Mutating an antibody against an Amphi-Trp domain protein

The target comes from an Amphi-Trp domain-containing protein of [Candida] subhashii: MSQKESFELTIKADSSMGDVKELMENVLDLGGTIIEQTPEHNSLEIRLPRGKINDLDVSHVEHLQYVDDSKGETTTW

The starting binder is an antibody Fv, made of heavy-chain and light-chain variable domains: VH: QVQLVESGGGVVQPGRSLRLSCAASGFTFKDYNMHWVRQTTGKGLEWVAIIYYKDGSKYYADSVKGRLTISRDNSKNTLYLQMNSLRVEDTALYYCARELKVGKKFLNHLDIWGQGTMVTVSS VL: DIQMTQSPSTLSASVGDRVTITCRASQSVFWLVAWYQQKPGKAPNLLIYKADNLHSGVPSRFSGSGSGTEFTLTISSLQPDDFATYYCQQVVNDITFGQGTRVEIK

In silico complex, binder last:
């Protein structure tokens, strides 16, 4: 069970820079990785260990979309 | 007073196995993510593996995946690295390291390191 | 894989000099960089975490700065105890270290 799942997060427009940093740190604390931040779209692409999305603090997330990562399932993180 | 002490290194032939141990003291071992990092004789630091304190989840560098296994015994305050199918390129000084808590989070920064145990794989 | 490239590879300086070491990431690592010091025959020691936070017990002559792809470790007044090799580390996507910068005191 070392596989990771990818998500695209849309950040709430009223979030501070500090709120986004805390979200990123929460991702790392859960064993995840941060793939890309696109501030002009208020988006953050992350990977989390399988099942850890349920532990993510989504208080500053407006939308959360699972990104199909079936081709990446054999990558090692 | 926080201390990590590695042991179990040595000289072995390719294809053989070794088990490294890391004895922890001076902190609540069960509450920390723990890592192995190696330093090759050619130089440079290379992360090897992590074990998460909460659920025991394990992750490995690509170069060692399937050959090295990280584990822990919280009752003995000990971290392990089982090293199988050893290759010459696994020759390195192996450190165990504790992950820094930043506030209440782990962010993959390594604040306490042992002095290392040397693994030499040569024919 | 995020590559961390340090410059210079070797640096010679005198006691009292201001020393600057640069680490460049192949893609953004935001603020998630650590700096380590390693003296010959010793384990690495954490100096800086989260790009610019001084770890407990580290002398105040050390400082870190940067974000995104470029990070700097600065020693404001080099001391004899600072002869060592310095490594940066990114922690965003996999863990990778820079190749090291060896600081020699003239």
């Amino acid at each position: 069970m070392s596989q990771k799942e990818s998500f695209e997060l849309t950040i709430k427009a009223d979030s501070s820079m500090g709120d986004v940093k805390e979200l990123m740190e929460n991702v790392l604390d859960l064993g995840g990785t941060i793939i890309e931040q696109t501030p002009e779209h208020n988006s953050l692409e992350i990977r989390l260990p399988r099942g850890k999305i349920n532990d993510l603090d989504v208080s500053h997330v407006e939308h959360l979309q699972y990104v199909d990562d079936s081709k990446g399932e054999t990558t090692t993180w | 007073q926080v201390q990590l002490v590695e042991s179990g290194g040595g000289v072995v032939q390719p294809g053989r196995s070794l088990r490294l141990s890391c004895a922890a003291s001076g902190f609540t071992f069960k509450d920390y993510n723990m890592h192995w990092v190696r330093q090759t004789t050619g130089k440079g630091l290379e992360w090897v593996a992590i074990i998460y304190y909460k659920d025991g989840s394990k992750y490995y560098a690509d170069s060692v995946k399937g050959r090295l296994t990280i584990s822990r015994d919280n009752s003995k305050n000990t971290l392990y690295l089982q090293m199988n199918s050893l290759r010459v390129e696994d020759t390195a000084l192996y450190y165990c390291a504790r992950e820094l808590k930043v506030g209440k989070k782990f962010l993959n920064h390594l604040d306490i390191w042992g002095q290392g145990t040397m693994v030499t794989v040569s024919s | 894989d995020i590559q961390m490239t340090q410059s210079p590879s070797t640096l010679s300086a005198s006691v009292g000099d201001r020393v600057t070491i640069t680490c460049r990431a192949s893609q953004s690592v935001f603020w998630l960089v650590a700096w380590y010091q390693q003296k010959p025959g010793k384990a690495p020691n954490l100096l800086i975490y989260k790009a610019d936070n001084l770890h407990s017990g580290v002398p105040s002559r050390f400082s870190g700065s940067g974000s995104g792809t470029e990070f700097t470790l600065t020693i404001s007044s080099l001391q004899p105890d600072d002869f060592a090799t310095y490594y940066c580390q990114q922690v965003v996507n996999d863990i990778t270290f820079g190749q090291g910068t060896r600081v020699e005191i003239k």

The site centers on a target helix, where acidic Glu22, Glu25 and Asp29 lie beside hydrophobic Met24 and Leu28. It extends along a strand from Thr33 to Gln37 and across to Pro49 and Lys52. Residues are numbered sequentially along each chain, not by an antibody scheme. All structures and binding outcomes here are computed predictions, not laboratory measurements. Each variant is built on the best design so far, called the baseline, and compared with it.

The first variant combines heavy-chain Phe106 to Glu, in CDR-H3, with light-chain Lys50 to Asp, in CDR-L2. The phenylalanine's backbone hydrogen-bonds to target Asp29, and the lysine forms a salt bridge with target Glu25. This binder falls far short of the baseline in predicted binding, and has no reliable placement on the target. Both mutations put negative charge near an acidic helix, so repulsion is plausible, though their effects cannot be separated.

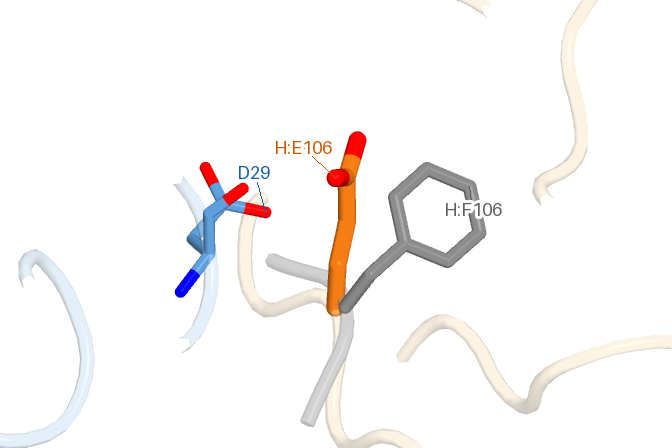
Heavy-chain Phe106 to Glu is laid onto the earlier design's pose near target Asp29, with the old side chain gray, the new one orange and target residues blue. In every panel, a dashed line is a polar contact in that particular model; the text follows the consensus of the predictions, so the two can differ.

Heavy-chain Phe106 to Gly removes the side chain from that same partner of target Asp29. Carrying it, the binder is predicted to bind worse than the baseline, and its pose is uncertain. Glycine could still make a backbone hydrogen bond, so the ring may serve to hold the loop in shape.

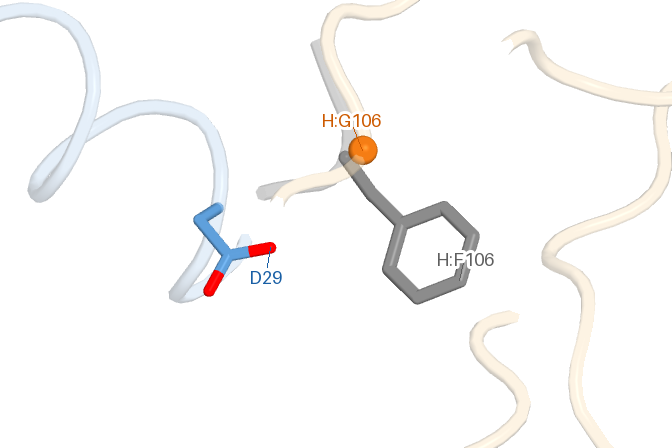
Heavy-chain Phe106 to Gly is shown with target Asp29.

In CDR-H2, heavy-chain Asp55 to Leu replaces the salt-bridge partner of target Lys52. Once this mutation is made, the modelled interaction weakens, and no dependable pose emerges. Leucine is roughly similar in shape but uncharged, which suggests that the charge matters here.

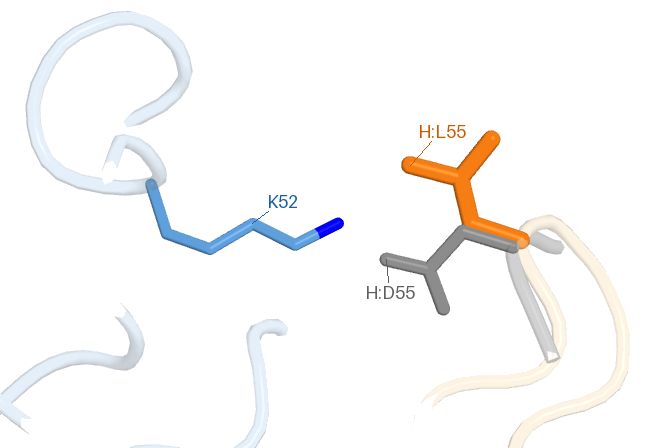
Heavy-chain Asp55 to Leu is laid onto the earlier design's pose beside target Lys52.

In the same loop, heavy-chain Tyr52 to Gln replaces a ring resting against target Gly31. The mutation is predicted to improve binding, and this variant becomes the baseline. Glutamine only grazes target Asp29, Leu30, Gly31 and Lys52, while a backbone hydrogen bond between light-chain Val92 and target Ile34 disappears. A slimmer polar side chain may suit this spot, but the contacts do not clearly explain the gain.

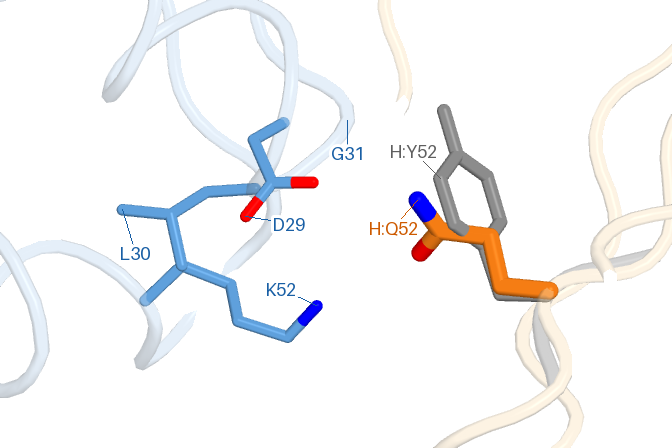
Heavy-chain Tyr52 to Gln is shown with target Asp29, Leu30, Gly31 and Lys52.

Light-chain Phe30 to Ile changes a CDR-L1 residue that lies against target Met24, Ile34 and Gln37. The predicted result is much worse binding, with no trustworthy pose. Isoleucine is also hydrophobic, but its short, branched side chain may be unable to span helix and strand as the flat ring does.

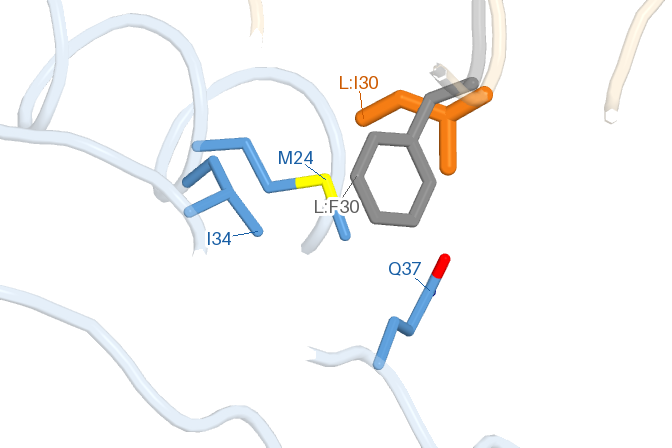
Light-chain Phe30 to Ile is shown with target Met24, Ile34 and Gln37.

Next door, light-chain Trp31 to Asp exchanges a large ring covering target Lys21 and Met24 for a small acid. This variant is predicted to underperform the baseline by a wide margin, and it cannot be placed with confidence. Aspartate presumably cannot replace the broad nonpolar surface that tryptophan offers those side chains.

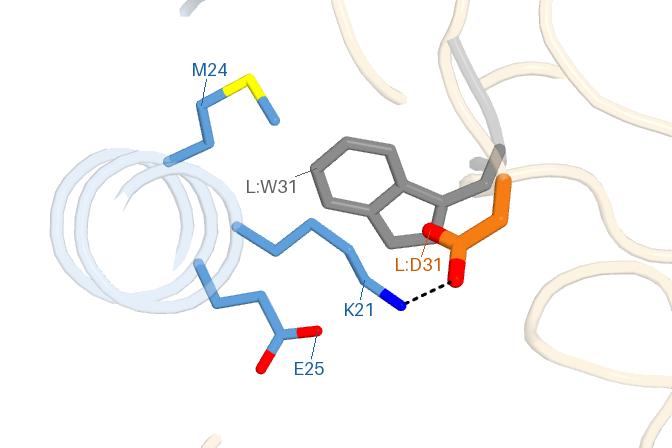
Light-chain Trp31 to Asp is shown with target Lys21, Met24 and Glu25.

Heavy-chain Gly103 to Asp comes together with light-chain Val92 to Ala. The glycine, in CDR-H3, has no consistent target contact, while the valine, in CDR-L3, touches target Ile34. With both mutations the binder is expected to bind better, and both are carried forward. Asp103 makes no consistent contact either, but Ala92 recovers the backbone hydrogen bond with target Ile34, as light-chain Phe30 loses touch with target Gln37. The smaller side chain may let the backbones approach, though neither mutation can be credited alone.

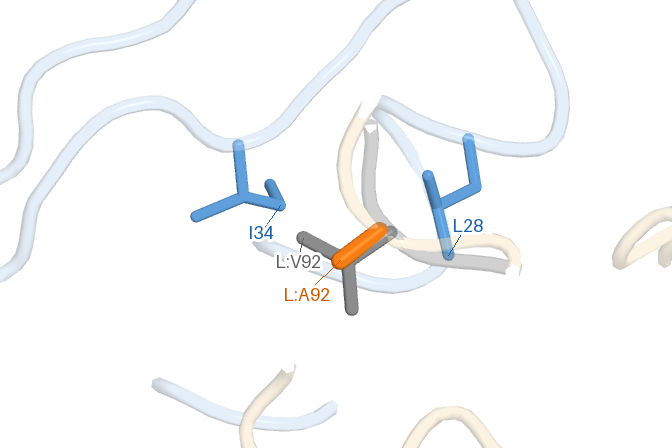
Light-chain Val92 to Ala is shown with target Leu28 and Ile34.

The next variant pairs light-chain Leu32 to Phe with light-chain Asp94 to Gly. The leucine, in CDR-L1, meets target Leu28, and the aspartate, in CDR-L3, brushes target Lys4 and Thr33. The computed interaction strengthens, and the pair joins the baseline. Phe32 reaches target Met24 and Glu25 as well as Leu28, Gly94 still brushes Thr33, and light-chain Phe30 regains target Gln37. Fuller coverage of the helix is a plausible reason, although the glycine may also contribute.

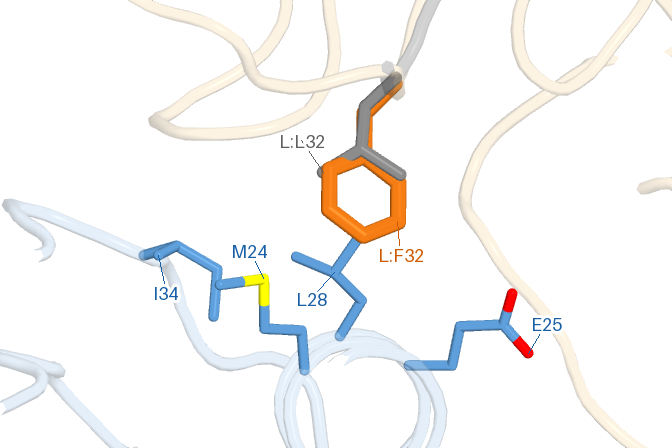
Light-chain Leu32 to Phe is shown with target Met24, Glu25, Leu28 and Ile34.

Heavy-chain Asn108 to Gly trims a CDR-H3 residue that only skims target Leu28. Predicted binding improves, and the mutation is kept. The glycine has no stable contact with the target, so no new interaction accounts for the gain. It may relieve crowding or let the loop bend more comfortably.

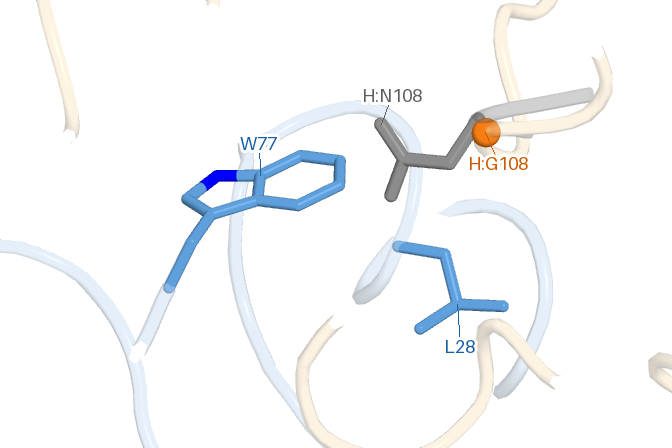
Heavy-chain Asn108 to Gly is shown with target Leu28 and Trp77.

Light-chain Trp31 to Asp now returns on the updated baseline, where the ring still covers target Lys21 and Met24. The prediction is much worse binding. This time the aspartate is modelled in a salt bridge with Lys21, but it does not contact Met24. An exposed charge pair, competing with water, is apparently a poor trade for the ring's packing.

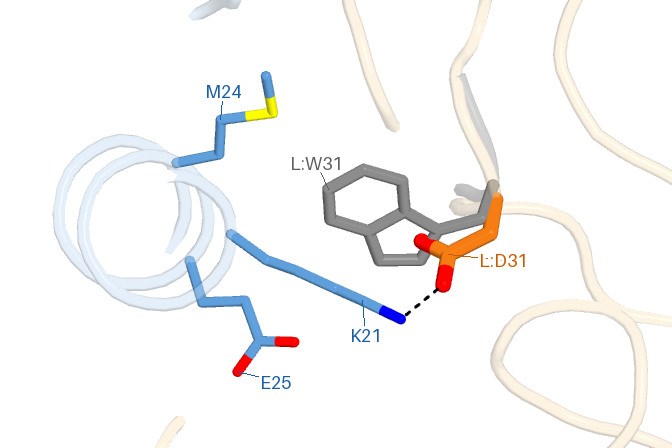
Light-chain Trp31 to Asp appears beside target Lys21, Met24 and Glu25.

Another variant combines light-chain Trp31 to Asp with light-chain Val33 to Leu, also in CDR-L1. Unlike the tryptophan, the valine has no regular target contact. This binder underperforms the baseline in predicted binding. Asp31 both lies against target Lys21 and forms a salt bridge with it, while Leu33 gains no partner. The setback is smaller than with Asp31 alone, but the missing ring remains its likely cause.

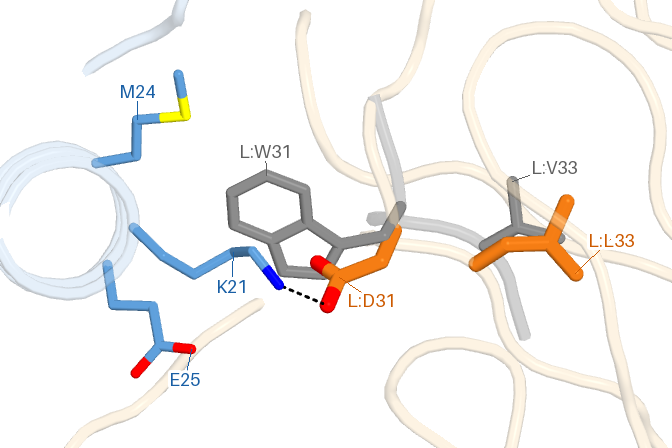
Light-chain Trp31 to Asp and Val33 to Leu are shown with target Lys21, Met24 and Glu25.

Heavy-chain Leu107 to Arg, in CDR-H3, is paired with light-chain Ile95 to Met, in CDR-L3. The leucine sits against target Glu25 and the isoleucine against target Trp77. Carrying both, the binder is predicted to bind far worse, and its position on the target is unresolved. Arginine might seem suited to an acidic helix, but it may fit poorly where leucine packs. The methionine could equally be responsible.

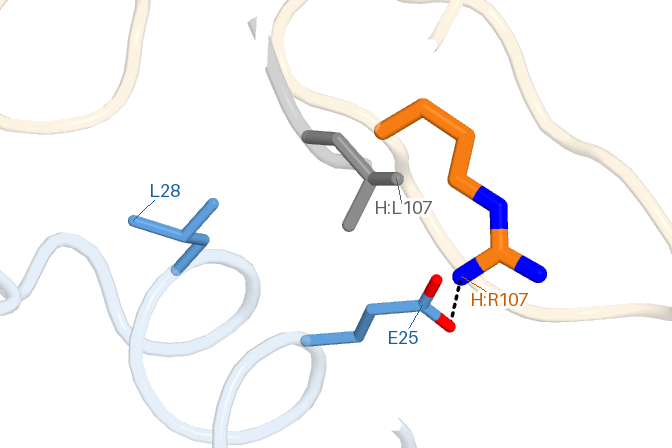
Heavy-chain Leu107 to Arg is shown with target Glu25 and Leu28.

Heavy-chain Gln52 to Tyr and heavy-chain Asp103 to Gly restore two starting residues. By now Gln52 hydrogen-bonds to target Lys52, while Asp103 still has no lasting contact. Once both are reverted, the modelled interaction is weaker. Tyrosine returns to target Gly31 without that hydrogen bond, and the glycine picks up nothing. This agrees with the earlier preference for glutamine, but leaves the role of Asp103 open.

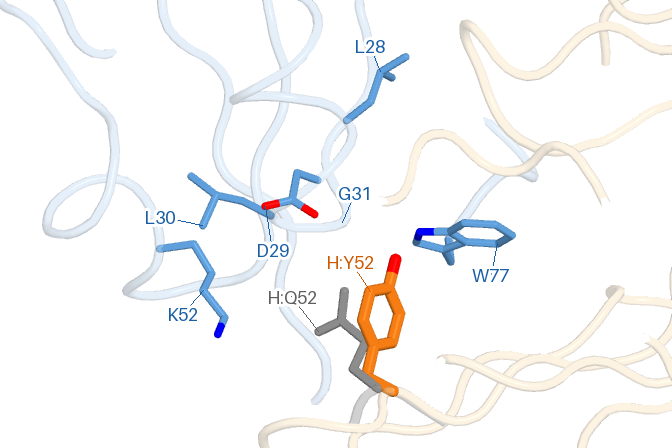
Heavy-chain Gln52 to Tyr is shown with target Leu28, Asp29, Leu30, Gly31, Lys52 and Trp77.

Light-chain Val33 to Leu is then made alone, at a position with no regular target contact. It is predicted to make little difference to binding and is not kept. Leucine also stays out of the interface, which supports attributing the earlier pair's loss to light-chain Asp31.

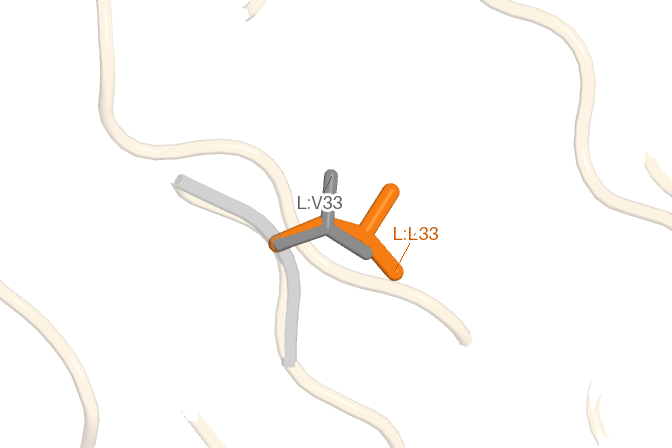
Light-chain Val33 to Leu is shown with no target residue close enough to draw.

Heavy-chain Glu99 to Ala and heavy-chain Val102 to Ile alter two CDR-H3 residues that do not steadily touch the target. The expected result is better binding, and this variant becomes the baseline. Neither new residue engages the target, but heavy-chain Gln52 gains a hydrogen bond to the backbone of target Asp29, and heavy-chain Leu107 settles against target Leu28. The benefit seems indirect, perhaps through loop shape or reduced negative charge, and cannot be assigned to either mutation.

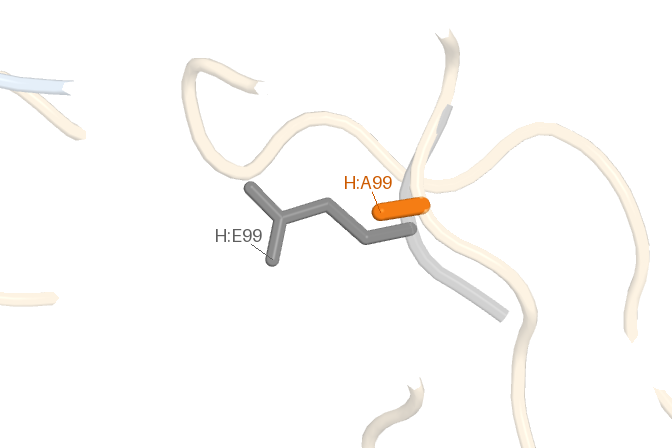
Heavy-chain Glu99 to Ala is shown with no target residue near enough to include.

Heavy-chain Tyr59 to Asp replaces a CDR-H2 ring that leans on target Pro49. This binder roughly matches the baseline in predicted binding, so tyrosine stays. Aspartate forms a salt bridge with target Lys4, while heavy-chain Gln52 loses its bond to target Asp29 and light-chain Phe30 loses contact with target Glu36. The gain and losses may cancel.

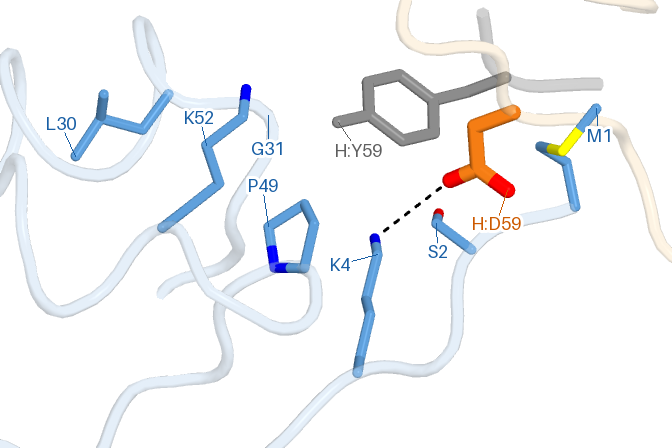
Heavy-chain Tyr59 to Asp is shown with target residues including Met1, Lys4, Pro49 and Lys52.

Heavy-chain Asp55 to Glu comes with heavy-chain Lys105 to His. The aspartate pairs with target Lys52. The lysine, in CDR-H3, forms salt bridges with target Glu22 and Glu25 and lies along Glu25, Asn26 and Asp29. With these mutations the binder is expected to bind worse. Histidine keeps the packing but trades the salt bridges for a hydrogen bond to Glu22. Heavy-chain Glu55 keeps its salt bridge but comes close to the target's own Asp55. Lost attraction from the mostly neutral histidine, new repulsion from the longer acid, or both could explain the result.

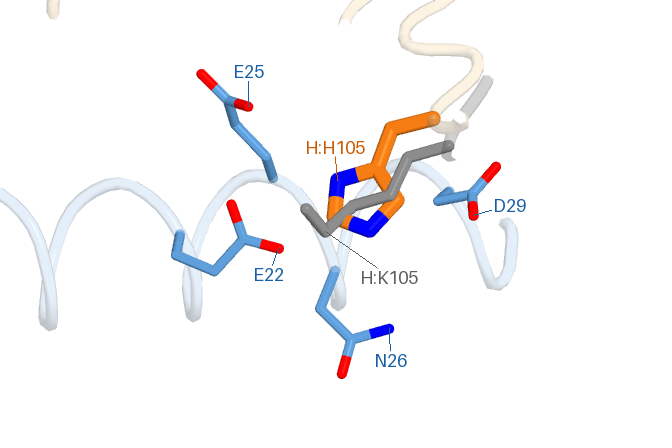
Heavy-chain Lys105 to His is shown with target Glu22, Glu25, Asn26 and Asp29.

Light-chain Asn93 to Gln lengthens a CDR-L3 side chain that touches target Thr33. The predicted interaction stays about the same, and the baseline stands. Glutamine reaches target Ile35 as well, but that extra contact seems to add little.

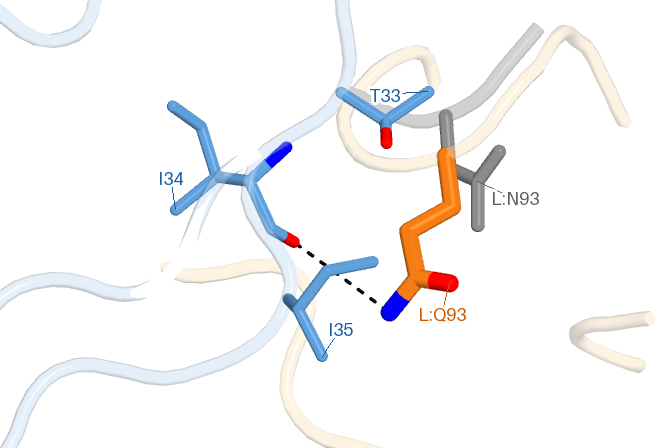
Light-chain Asn93 to Gln is shown with target Thr33, Ile34 and Ile35.

The best design overall carries the heavy-chain mutations Tyr52 to Gln, Glu99 to Ala, Val102 to Ile, Gly103 to Asp and Asn108 to Gly, plus the light-chain mutations Leu32 to Phe, Val92 to Ala and Asp94 to Gly. It is predicted to bind far better than the starting antibody, with a confidently modelled interface.

Its sequence is: VH: QVQLVESGGGVVQPGRSLRLSCAASGFTFKDYNMHWVRQTTGKGLEWVAIIQYKDGSKYYADSVKGRLTISRDNSKNTLYLQMNSLRVEDTALYYCARALKIDKKFLGHLDIWGQGTMVTVSS VL: DIQMTQSPSTLSASVGDRVTITCRASQSVFWFVAWYQQKPGKAPNLLIYKADNLHSGVPSRFSGSGSGTEFTLTISSLQPDDFATYYCQQVANGITFGQGTRVEIK

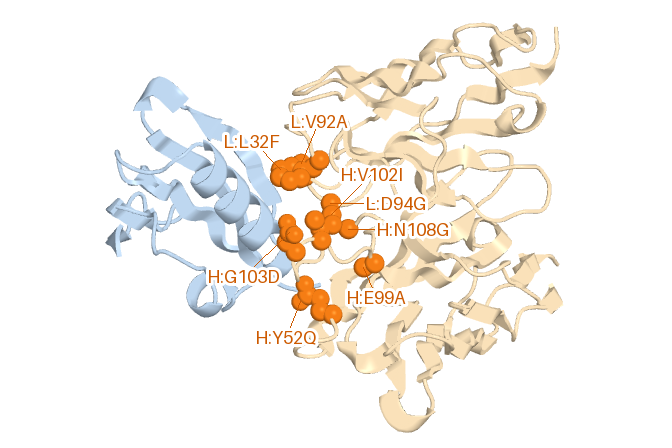
The whole final complex is shown with the target pale blue, the binder pale orange and the side chains that differ from the start as orange spheres.

Against this target, the predictions favor aromatic side chains over the patch formed by target Met24, Leu28 and Ile34. Light-chain Phe30 and Trp31 have the clearest support, and light-chain Phe32 arrives in a favorable pair. So does the small light-chain Ala92, whose backbone bonds to the target's strand.

Around that patch, they favor complementary polar groups: heavy-chain Lys105 and light-chain Lys50 facing the helix's glutamates, and heavy-chain Asp55 and Gln52 facing target Lys52. In CDR-H3 they favor keeping heavy-chain Phe106 and Leu107, followed by glycine at 108. The evidence for both lysines and the leucine comes only from paired mutations.

The predictions argue against shrinking the CDR-L1 rings, pointing acids at the acidic helix, or giving up broad packing for a salt bridge. They also suggest that an added contact need not help, while loop residues that hardly touch the target can still shape how well the others fit.